# A nanobody against the putative mRNA interferase YoeB

The target was the putative mRNA interferase YoeB from Bacteroidota: MEIEFSDQALKDLKYWKKTRNLKTQRRISDLLIAITASPFEGVGNPEKLKHQLTGYWSRKITKEHRIVYLPMIEKNTIIVISLRFHYS

The starting nanobody, numbered sequentially rather than by an antibody scheme, was: QVQLQESGGGLVQPGGSLRLSCAASGDNFEDMIVGWYRQAPGHQRELVAVKLTELITIYTESVKGRFTISRDNARKMVYLQMNSLKPEDTAVYYCNARDLGGKDPGGGFDNYWGQGTQVTVSS

Co-folded model of the target and the binder:
């Protein structure tokens, strides 16, 4: 699977890099690896989103933060949308 | 503007090792996202390893535990250590750097690629 990052996801990555929060960055790395290996199952409580975000999925980073991503299986690509904050 | 030059490719037997190097020139290297991609004949280019931050690294499943990406910001270098090489690792390997325009309004999402280096794993 290829992985791509939205503008917001890249801003969020810059944020995590600046914080130097080792534990959270390690968690994000594990989740991204899991997403590319198996987009619909695995660690981080994969959740299919609804309504305006139909087709999107999330994984739990922490209580406050989620990874939101869009699996595009037909294009062999996963688009990471954001890596900060909780949607809803 | 960034220019990338790969080196270190070659022919190796299965189970062997290679270390790819990528020399970067230009500004803001330490703030860029760096990675290695590969393309075999008749296949789409695929992610091998991407170092998103100092601590966040992604590997494709097929190379996990065998390949290690690293970078040296002082020398503006990106490396890929490839161990336990297999015939299916045969491809042209491309260095990639992504500069997102930093804090500048209207900055583009510049993607920079090297010309590639051939890795061939064959008995």
């Amino acid at each position: 699977m290829e992985i791509e990052f939205s503008d917001q996801a890249l801003k969020d990555l810059k944020y995590w890099k600046k914080t130097r929060n080792l534990k959270t960055q390690r968690r994000i790395s594990d989740l991204l690896i899991a997403i590319t290996a198996s987009p619909f199952e695995g660690v981080g409580n994969p959740e299919k989103l609804k309504h305006q975000l139909t087709g999107y999925w999330s994984r739990k980073i922490t209580k406050e933060h989620r990874i939101v991503y869009l699996p595009m299986i037909e294009k062999n690509t996963i688009i990471v949308i954001s890596l900060r904050f909780h949607y809803s | 503007q960034v220019q990338l030059q790969e080196s270190g490719g070659g022919l190796v037997q299965p189970g062997g090792s290679l270390r790819l190097s990528c020399a970067a020139s230009g500004d803001n290297f330490e703030d860029m996202i760096v990675g290695w991609y590969r393309q075999a004949p008749g296949h789409q280019r695929e992610l091998v390893a991407v170092k998103l931050t100092e601590l966040i690294t992604i590997y494709t499943e097929s190379v996990k535990g065998r390949f290690t990406i690293s970078r040296d910001n002082a020398r503006k270098m990106v490396y890929l250590q490839m161990n336990s090489l297999k015939p299916e690792d045969t491809a042209v390997y491309y260095c990639n750097a992504r500069d997102l325009g930093g804090k500048d309004p209207g900055g583009g999402f510049d993607n920079y690629w090297g010309q590639g280096t051939q890795v061939t794993v064959s008995s």

Nothing was measured in the laboratory; every structure and outcome was a computed prediction.

## CDR2 and the target's helices

Trial 1 made the substitution Thr53Trp in the binder's CDR2, where threonine packed against target Lys17 and hydrogen-bonded to Gln25. The variant looked like a worse binder than the starting design in the prediction. No reliable bound structure emerged. Tryptophan probably could neither fit this space nor replace the small hydroxyl group, and the starting design remained the current lead.

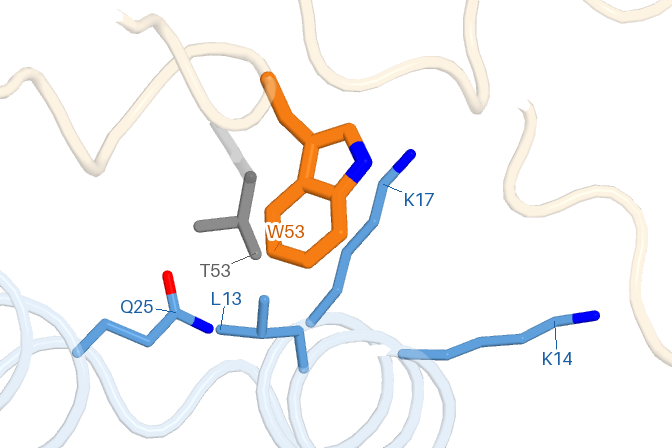
Thr53Trp near target Lys17 and Gln25, with the old side chain in gray, the new one in orange and target residues in blue. Here and below, any dashes link polar atoms that lie close in one sampled model; the discussion ignores those that don't recur across predictions.

Trial 2 combined Glu54Pro and Ile58Leu in CDR2 with Leu100Trp in CDR3. Glu54 had no lasting contact, Ile58 touched target Leu32, and Leu100 touched target Leu10. The substitutions reduced predicted affinity and were dropped. The binder's placement became uncertain; proline's rigidity, leucine's different branching or tryptophan's bulk could each have been responsible.

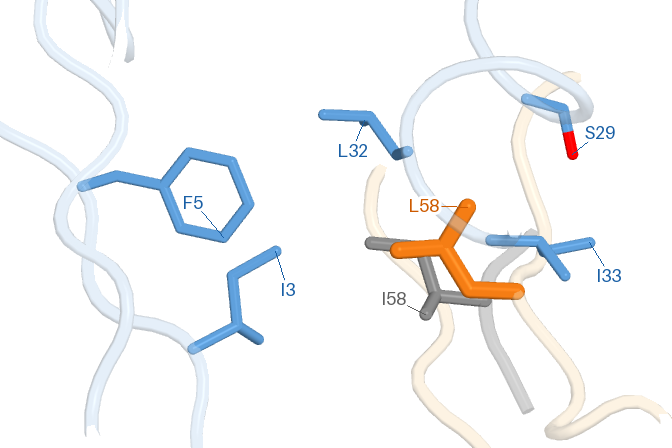
Ile58Leu near target Ile3, Phe5, Leu32 and Ile33.

Trial 3 tested Lys103Arg at a CDR3 position without steady target contact. Predicted affinity stayed about the same. Arginine found no partner either, so exchanging one positive side chain for another apparently mattered little, and lysine was kept.

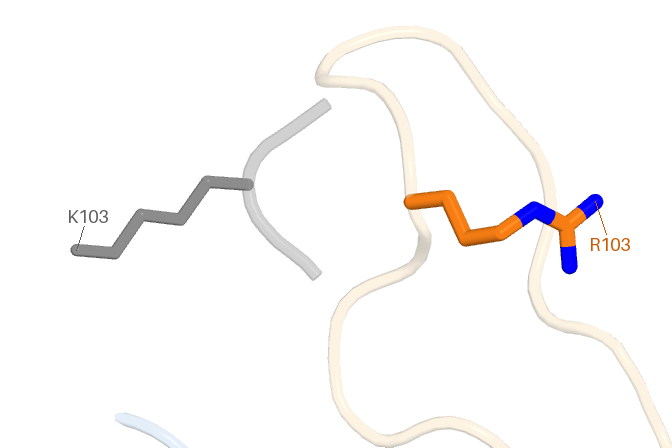
Lys103Arg, with the old binder laid onto the new pose and no target residue close enough to draw.

Trial 4 introduced Ile58Val alone, shortening the side chain that rested on target Leu32. With valine, the model suggested, the binder might well hold the target more avidly. Val58 touched both Leu32 and the target's Ile33. Losing one carbon while keeping a branch next to the backbone may have let it settle more snugly on this hydrophobic helical surface. The variant became the current lead.

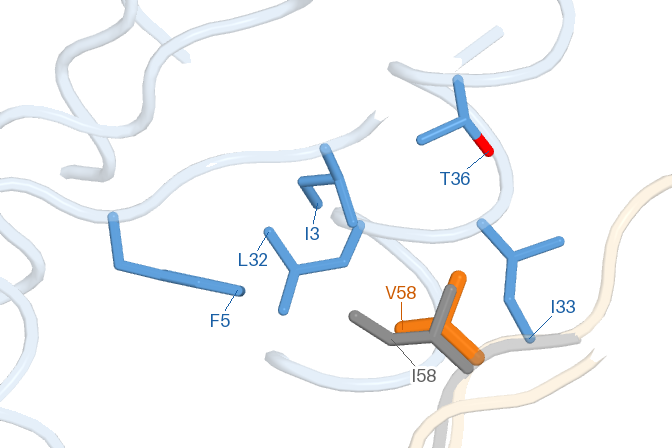
Ile58Val beside target Leu32, Ile33 and Thr36.

Trial 5 brought together Glu30Pro in CDR1 and Leu52Phe and Leu55Ile in CDR2. Glu30 only grazed target Lys17, Leu52 lay against target Phe5 and Leu13, and Leu55 against target Leu22 and Gln25. The set was expected to weaken the complex and was discarded. No dependable binding mode was found. Crowding by the phenylalanine ring was plausible but could not be separated from the other changes.

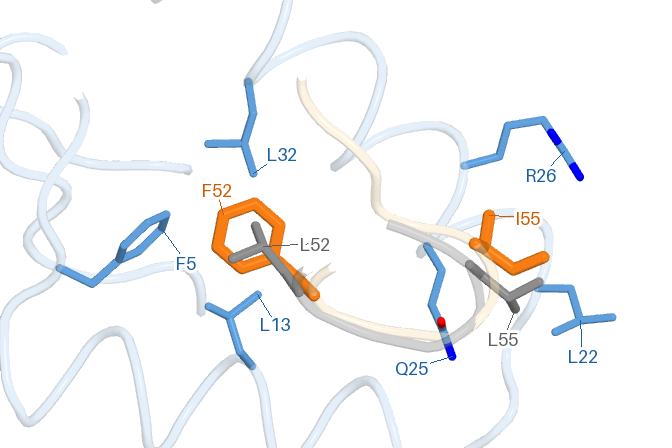
Leu52Phe and Leu55Ile near target Phe5, Leu13, Leu22 and Gln25.

Trial 6 applied Leu55Val to the residue touching target Leu22 and Gln25. In the prediction, this variant looked like a better binder than the current lead, which it replaced. Val55 kept Gln25 and exchanged Leu22 for Arg26, while binder Leu100 gained contact with target Leu13. The shorter side chain may have eased the seating of CDR2 against the helix, with effects reaching CDR3.

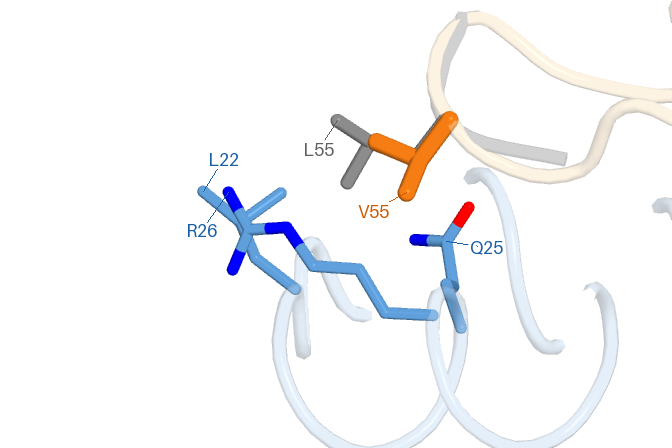
Leu55Val beside target Leu22, Gln25 and Arg26.

## The hydrophobic face and its margins

Trial 7 combined Leu52Asn, Thr57Tyr and Leu100Tyr. Binder Leu52 covered target Phe5 and Leu13, the backbone of Thr57 hydrogen-bonded to target Ser29, and Leu100 lay on target Leu10, Leu13 and Lys14. These substitutions sharply reduced predicted affinity, and none was retained. The complex could not be modelled with confidence. A polar amide at 52 would have suited its oily surroundings poorly, although either tyrosine might also have interfered.

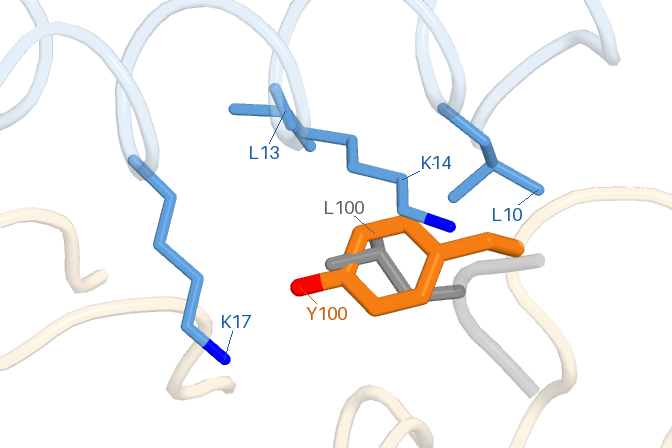
Leu100Tyr near target Leu10, Leu13, Lys14 and Lys17.

Trial 8 repeated Lys103Arg on the current lead, where the lysine still had no stable partner. Predicted affinity was essentially unchanged. Arginine again stayed clear of the target, and binder Leu100 lost its contact with target Leu13 at no evident cost. The substitution was not adopted.

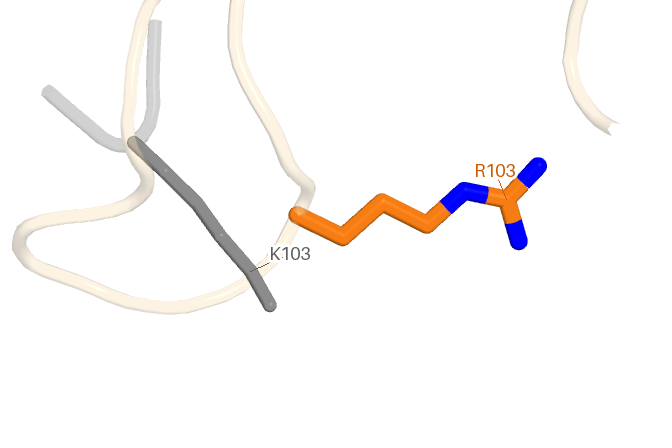
Lys103Arg, with the old binder overlaid on the new pose and no target residue within drawing range.

Trial 9 paired Val58Met with Arg98Trp in CDR3. Val58 sat on target Leu32 and Ile33, and Arg98 formed a salt bridge with Glu4 in a target strand. With this pair, the binder was predicted to hold the target far less avidly, so the current lead stood. No trustworthy pose remained. Tryptophan removed the charge facing Glu4, and methionine lengthened a side chain where shortening had helped; either could have accounted for the loss.

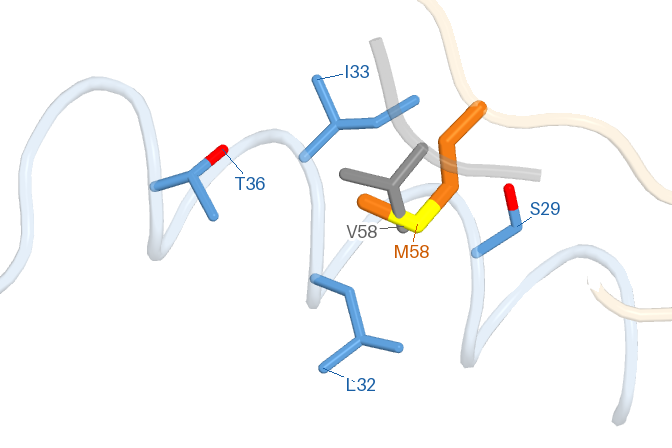
Val58Met near target Ser29, Leu32, Ile33 and Thr36.

Trial 10 tested Thr57Glu, at the CDR2 residue whose backbone bonded to target Ser29. The substitution was expected to strengthen the complex and was carried forward. Glu57 made the same backbone hydrogen bond and added nothing, so the contacts did not explain the gain.

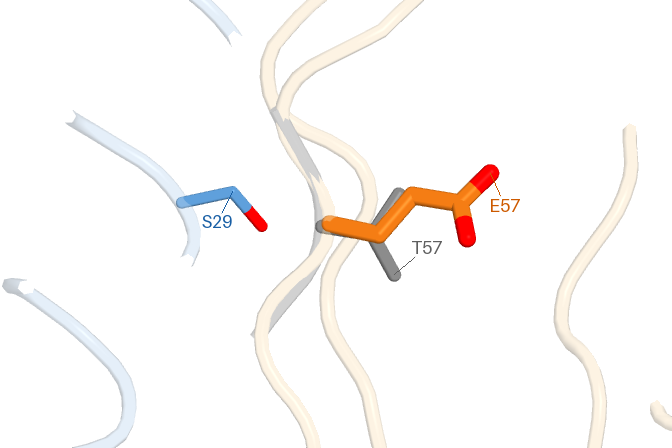
Thr57Glu beside target Ser29.

Trial 11 combined Ile33Lys in CDR1, Leu52Phe, and Gly102Arg in CDR3. Binder Ile33 brushed target Leu10 and Leu13, Leu52 packed against target Phe5 and Leu13, and Gly102 had no regular contact. The modelled variant looked like a much worse binder than the current lead and was set aside. Its position on the target was unresolved. A charge beside the target's leucines or an oversized ring at 52 were possible causes, as was lost flexibility at 102.

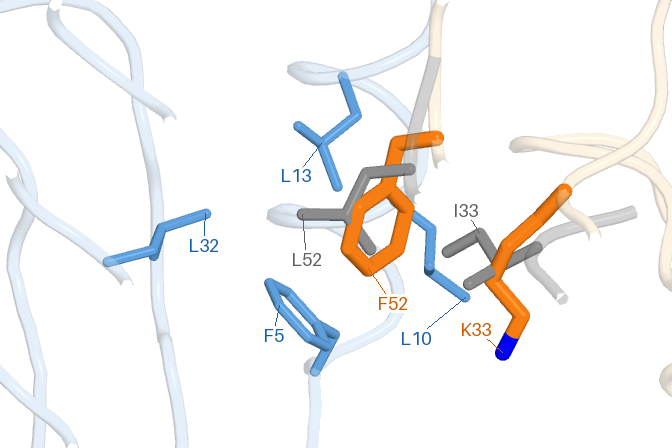
Leu52Phe and Ile33Lys near target Phe5, Leu10, Leu13 and Leu32.

Trial 12 made Ile33Leu, Leu52Arg and Gly108Ala. Binder Ile33 and Leu52 met the same hydrophobic patch as before, while Gly108 in CDR3 lacked a steady contact. The substitutions greatly reduced predicted affinity and were not kept. Again no convincing complex formed in the model. Burying arginine against target Phe5 and Leu13 seemed the likeliest difficulty, though it was not isolated.

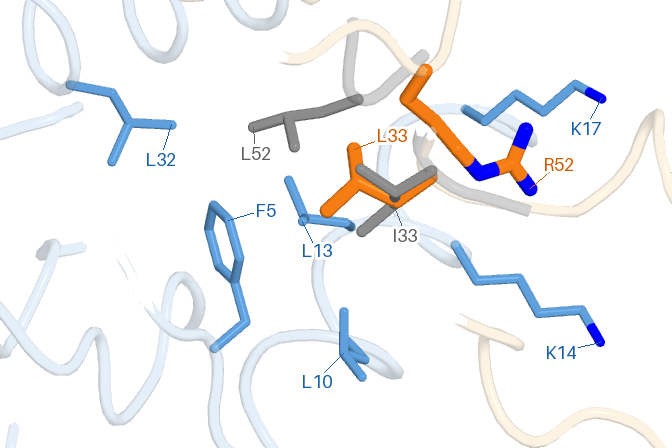
Leu52Arg and Ile33Leu near target Phe5, Leu10, Leu13 and Leu32.

Trial 13 joined Glu57Ile to Leu100Met. The backbone of Glu57 bonded to target Ser29, and Leu100 now touched target Leu13. Predicted affinity went up, and the pair entered the current lead. Ile57 preserved the backbone bond, while Met100 reached both Leu13 and Lys14. In the binder's framework, Arg45 gained packing against target Glu2 and a backbone hydrogen bond to Asn76, and Glu61 met target Ala37. Binder Glu30 lost a backbone bond to target Lys17. Flexible methionine may have followed the helix surface well, but the credit could not be divided.

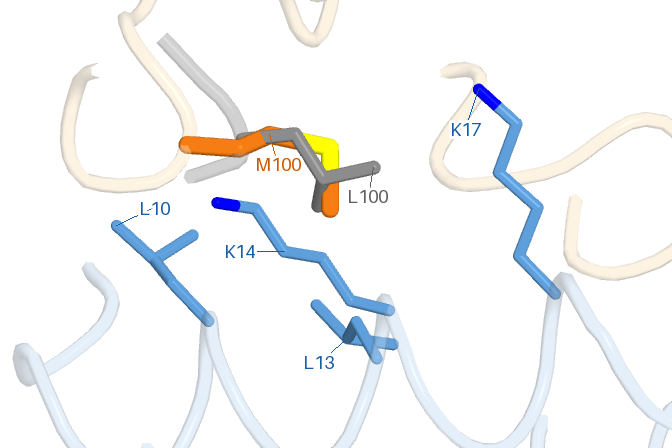
Leu100Met near target Leu10, Leu13, Lys14 and Lys17.

## CDR3 and the target's N-terminal segment

Trial 14 made Arg98Lys and Asp104Gly, both in CDR3. Arg98 paired with target Glu4 and leaned on Phe5, whereas Asp104 had no persistent contact. With both substitutions, the model indicated, the binder might well grip the target more avidly, and they were retained. Lys98 kept the salt bridge and hydrogen-bonded to the backbone of target Ile3; Gly104 remained unengaged. Binder Asn111 gained a hydrogen bond to target Glu4, and binder Glu61 shifted from target Ala37 to Ile33. Lysine's compact charged tip may have fitted the strand better, although glycine could also have helped by freeing the loop.

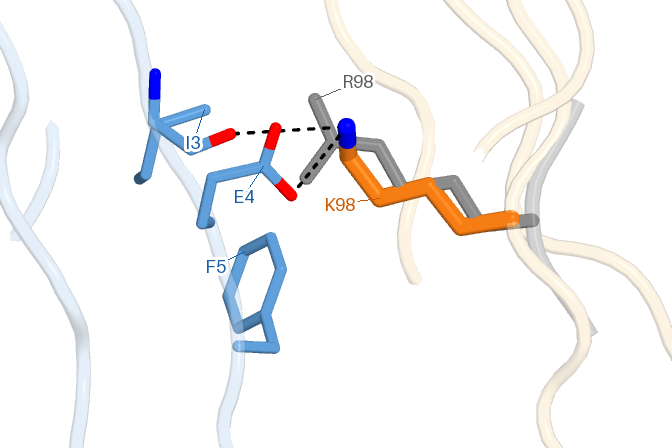
Arg98Lys beside target Ile3, Glu4 and Phe5.

Trial 15 combined Asp31Ser in CDR1 with Gly108Leu and Phe109Leu in CDR3. Of the original residues, only Phe109 touched the target steadily, at Phe5 and Ser6. The set was expected to strengthen the complex and gave a new current lead. Ser31 just reached target Leu10 and Lys14, and Leu108 packed against target Ile79. Leu109 formed a backbone-to-backbone hydrogen bond with target Phe5 and touched Phe5, Ser6, Asp7 and Leu10.

Elsewhere, binder Ile33 settled onto target Phe5 and Leu10, Met100 traded target Lys14 for Asp7, and Glu61 left target Ile33. Replacing the aromatic ring may have let the loop approach the strand while Leu108 added hydrophobic contact, but no substitution was tested separately.

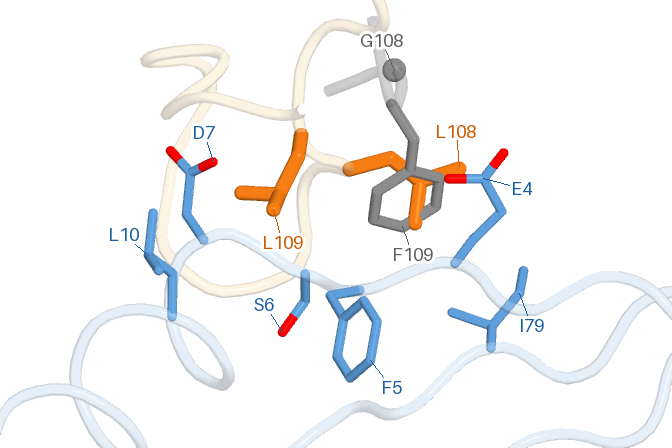
Phe109Leu and Gly108Leu near target Phe5, Ser6, Asp7, Leu10 and Ile79.

Trial 16 paired Gly101Asp with Lys103Arg in CDR3. The backbone of Gly101 hydrogen-bonded to target Asp7, which Lys103 now skimmed. The variant looked like a worse binder in the prediction and was dropped. Arg103 formed a salt bridge with Asp7, but Asp101 lost the backbone bond and only grazed target Lys14. Binder Ile33 left target Phe5 and Leu10, Met100 moved from Asp7 to Lys14, and framework Lys64 touched target Ile33. An acidic replacement for glycine beside Asp7 might have displaced the loop. The earlier neutral results for Lys103Arg did not clear it, since its surroundings had changed.

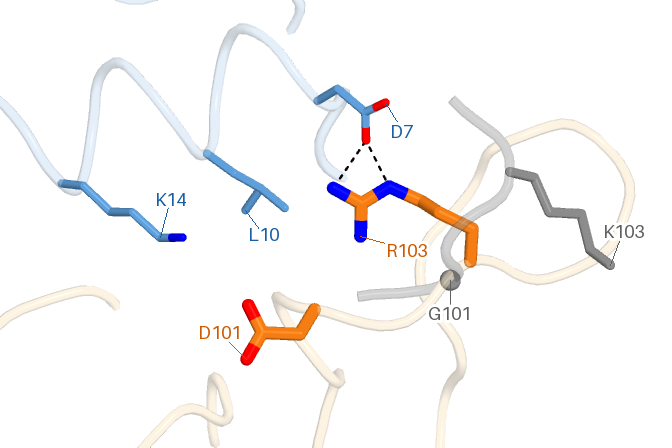
Lys103Arg and Gly101Asp near target Asp7, Leu10 and Lys14, with the old binder laid onto the new pose.

Trial 17 tested Leu109Arg alone. The leucine bonded to the backbone of target Phe5 and packed along Phe5, Ser6, Asp7 and Leu10. The substitution reduced predicted affinity, so leucine stayed. Arg109 touched Asp7 and Leu10 and made a salt bridge with Asp7, but gave up Phe5 and Ser6. Binder Ile33 again lost its packing, Met100 returned to target Lys14, and Glu61 and Lys64 met target Ile33. An exposed ion pair apparently could not compensate for close packing and backbone pairing.

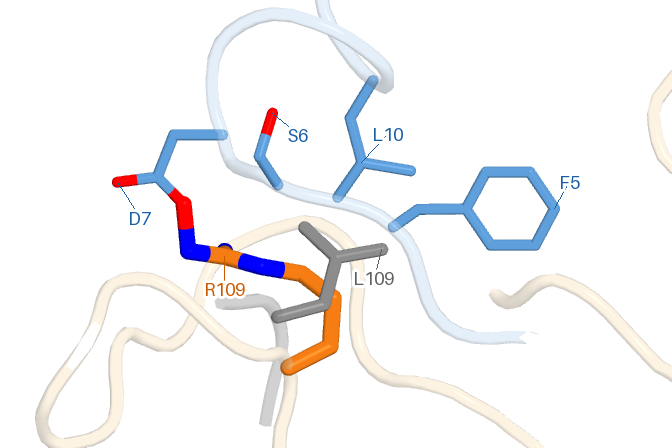
Leu109Arg near target Phe5, Ser6, Asp7 and Leu10.

Trial 18 introduced Pro105Asn in CDR3, where the proline's backbone hydrogen-bonded to that of target Gln8. Predicted affinity stayed about level, and proline was kept. Asn105 made no steady contact, while binder Leu108 gained packing against target Ser6. The lost bond was perhaps minor, or offset by the new contact.

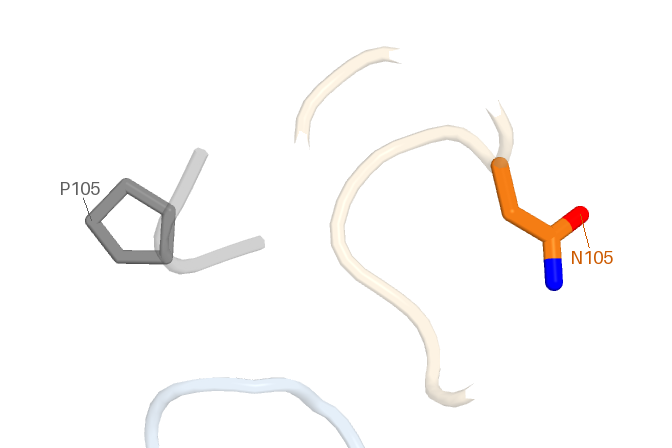
Pro105Asn, with the old binder laid onto the new pose and no target residue near enough to show.

Trial 19 combined Ile57Val in CDR2 with Gly107Asn in CDR3. Both positions used backbone hydrogen bonds, to target Ser29 and Asp7 respectively. With these substitutions, the binder was predicted to hold the target much as before, and the current lead was unchanged. Both bonds survived, probably because neither relied directly on the side chain. Binder Leu108 gained target Ser6, while Gly102 lost a backbone bond to Asp7.

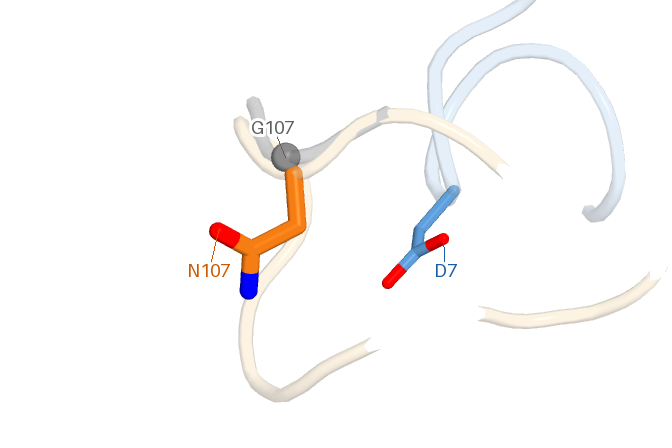
Gly107Asn beside target Asp7.

## What the target favored

The best design came from trial 15 and was predicted to bind far better than the start, with a confidently modelled interface. It carried Asp31Ser, Leu55Val, Thr57Ile, Ile58Val, Arg98Lys, Leu100Met, Asp104Gly, Gly108Leu and Phe109Leu.

Its sequence was: QVQLQESGGGLVQPGGSLRLSCAASGDNFESMIVGWYRQAPGHQRELVAVKLTEVIIVYTESVKGRFTISRDNARKMVYLQMNSLKPEDTAVYYCNAKDMGGKGPGGLLDNYWGQGTQVTVSS

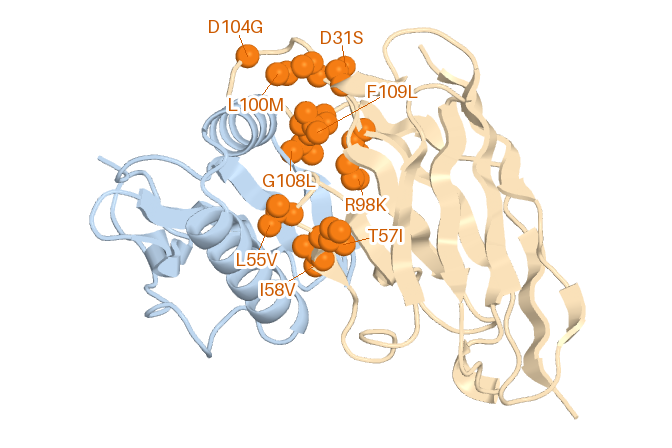
The whole final complex, with the target in pale blue, the binder in pale orange and side chains that differ from the start as orange spheres.

The predictions favored aliphatic binder side chains over the target's hydrophobic face: Ile33, Leu52, Met100 and Leu109 around target Phe5, Leu10 and Leu13, and Leu108 on target Ile79. Along the helix running through target Gln25 and Ile33, they favored compact valines at binder positions 55 and 58, supported by Ile56 and the small, hydrogen-bonding Thr53. Position 57 bonded through its backbone and accepted several side chains.

At the target's N-terminal strand, the models favored a positive residue at binder position 98 facing Glu4, assisted by Asn111, with framework Tyr37, Arg45 and Leu47 engaging target Met1 through Ile3. Target Asp7 was best met by CDR3 backbone hydrogen bonds, from positions 101, 102 and 107.

The predictions argued against tryptophan at binder position 53 and against salt bridges to target Asp7 that came at the expense of packing and backbone bonds. Every variant that replaced Leu52, or put an aromatic ring at 98 or 100, also fared worse, although those warnings rested on combined substitutions.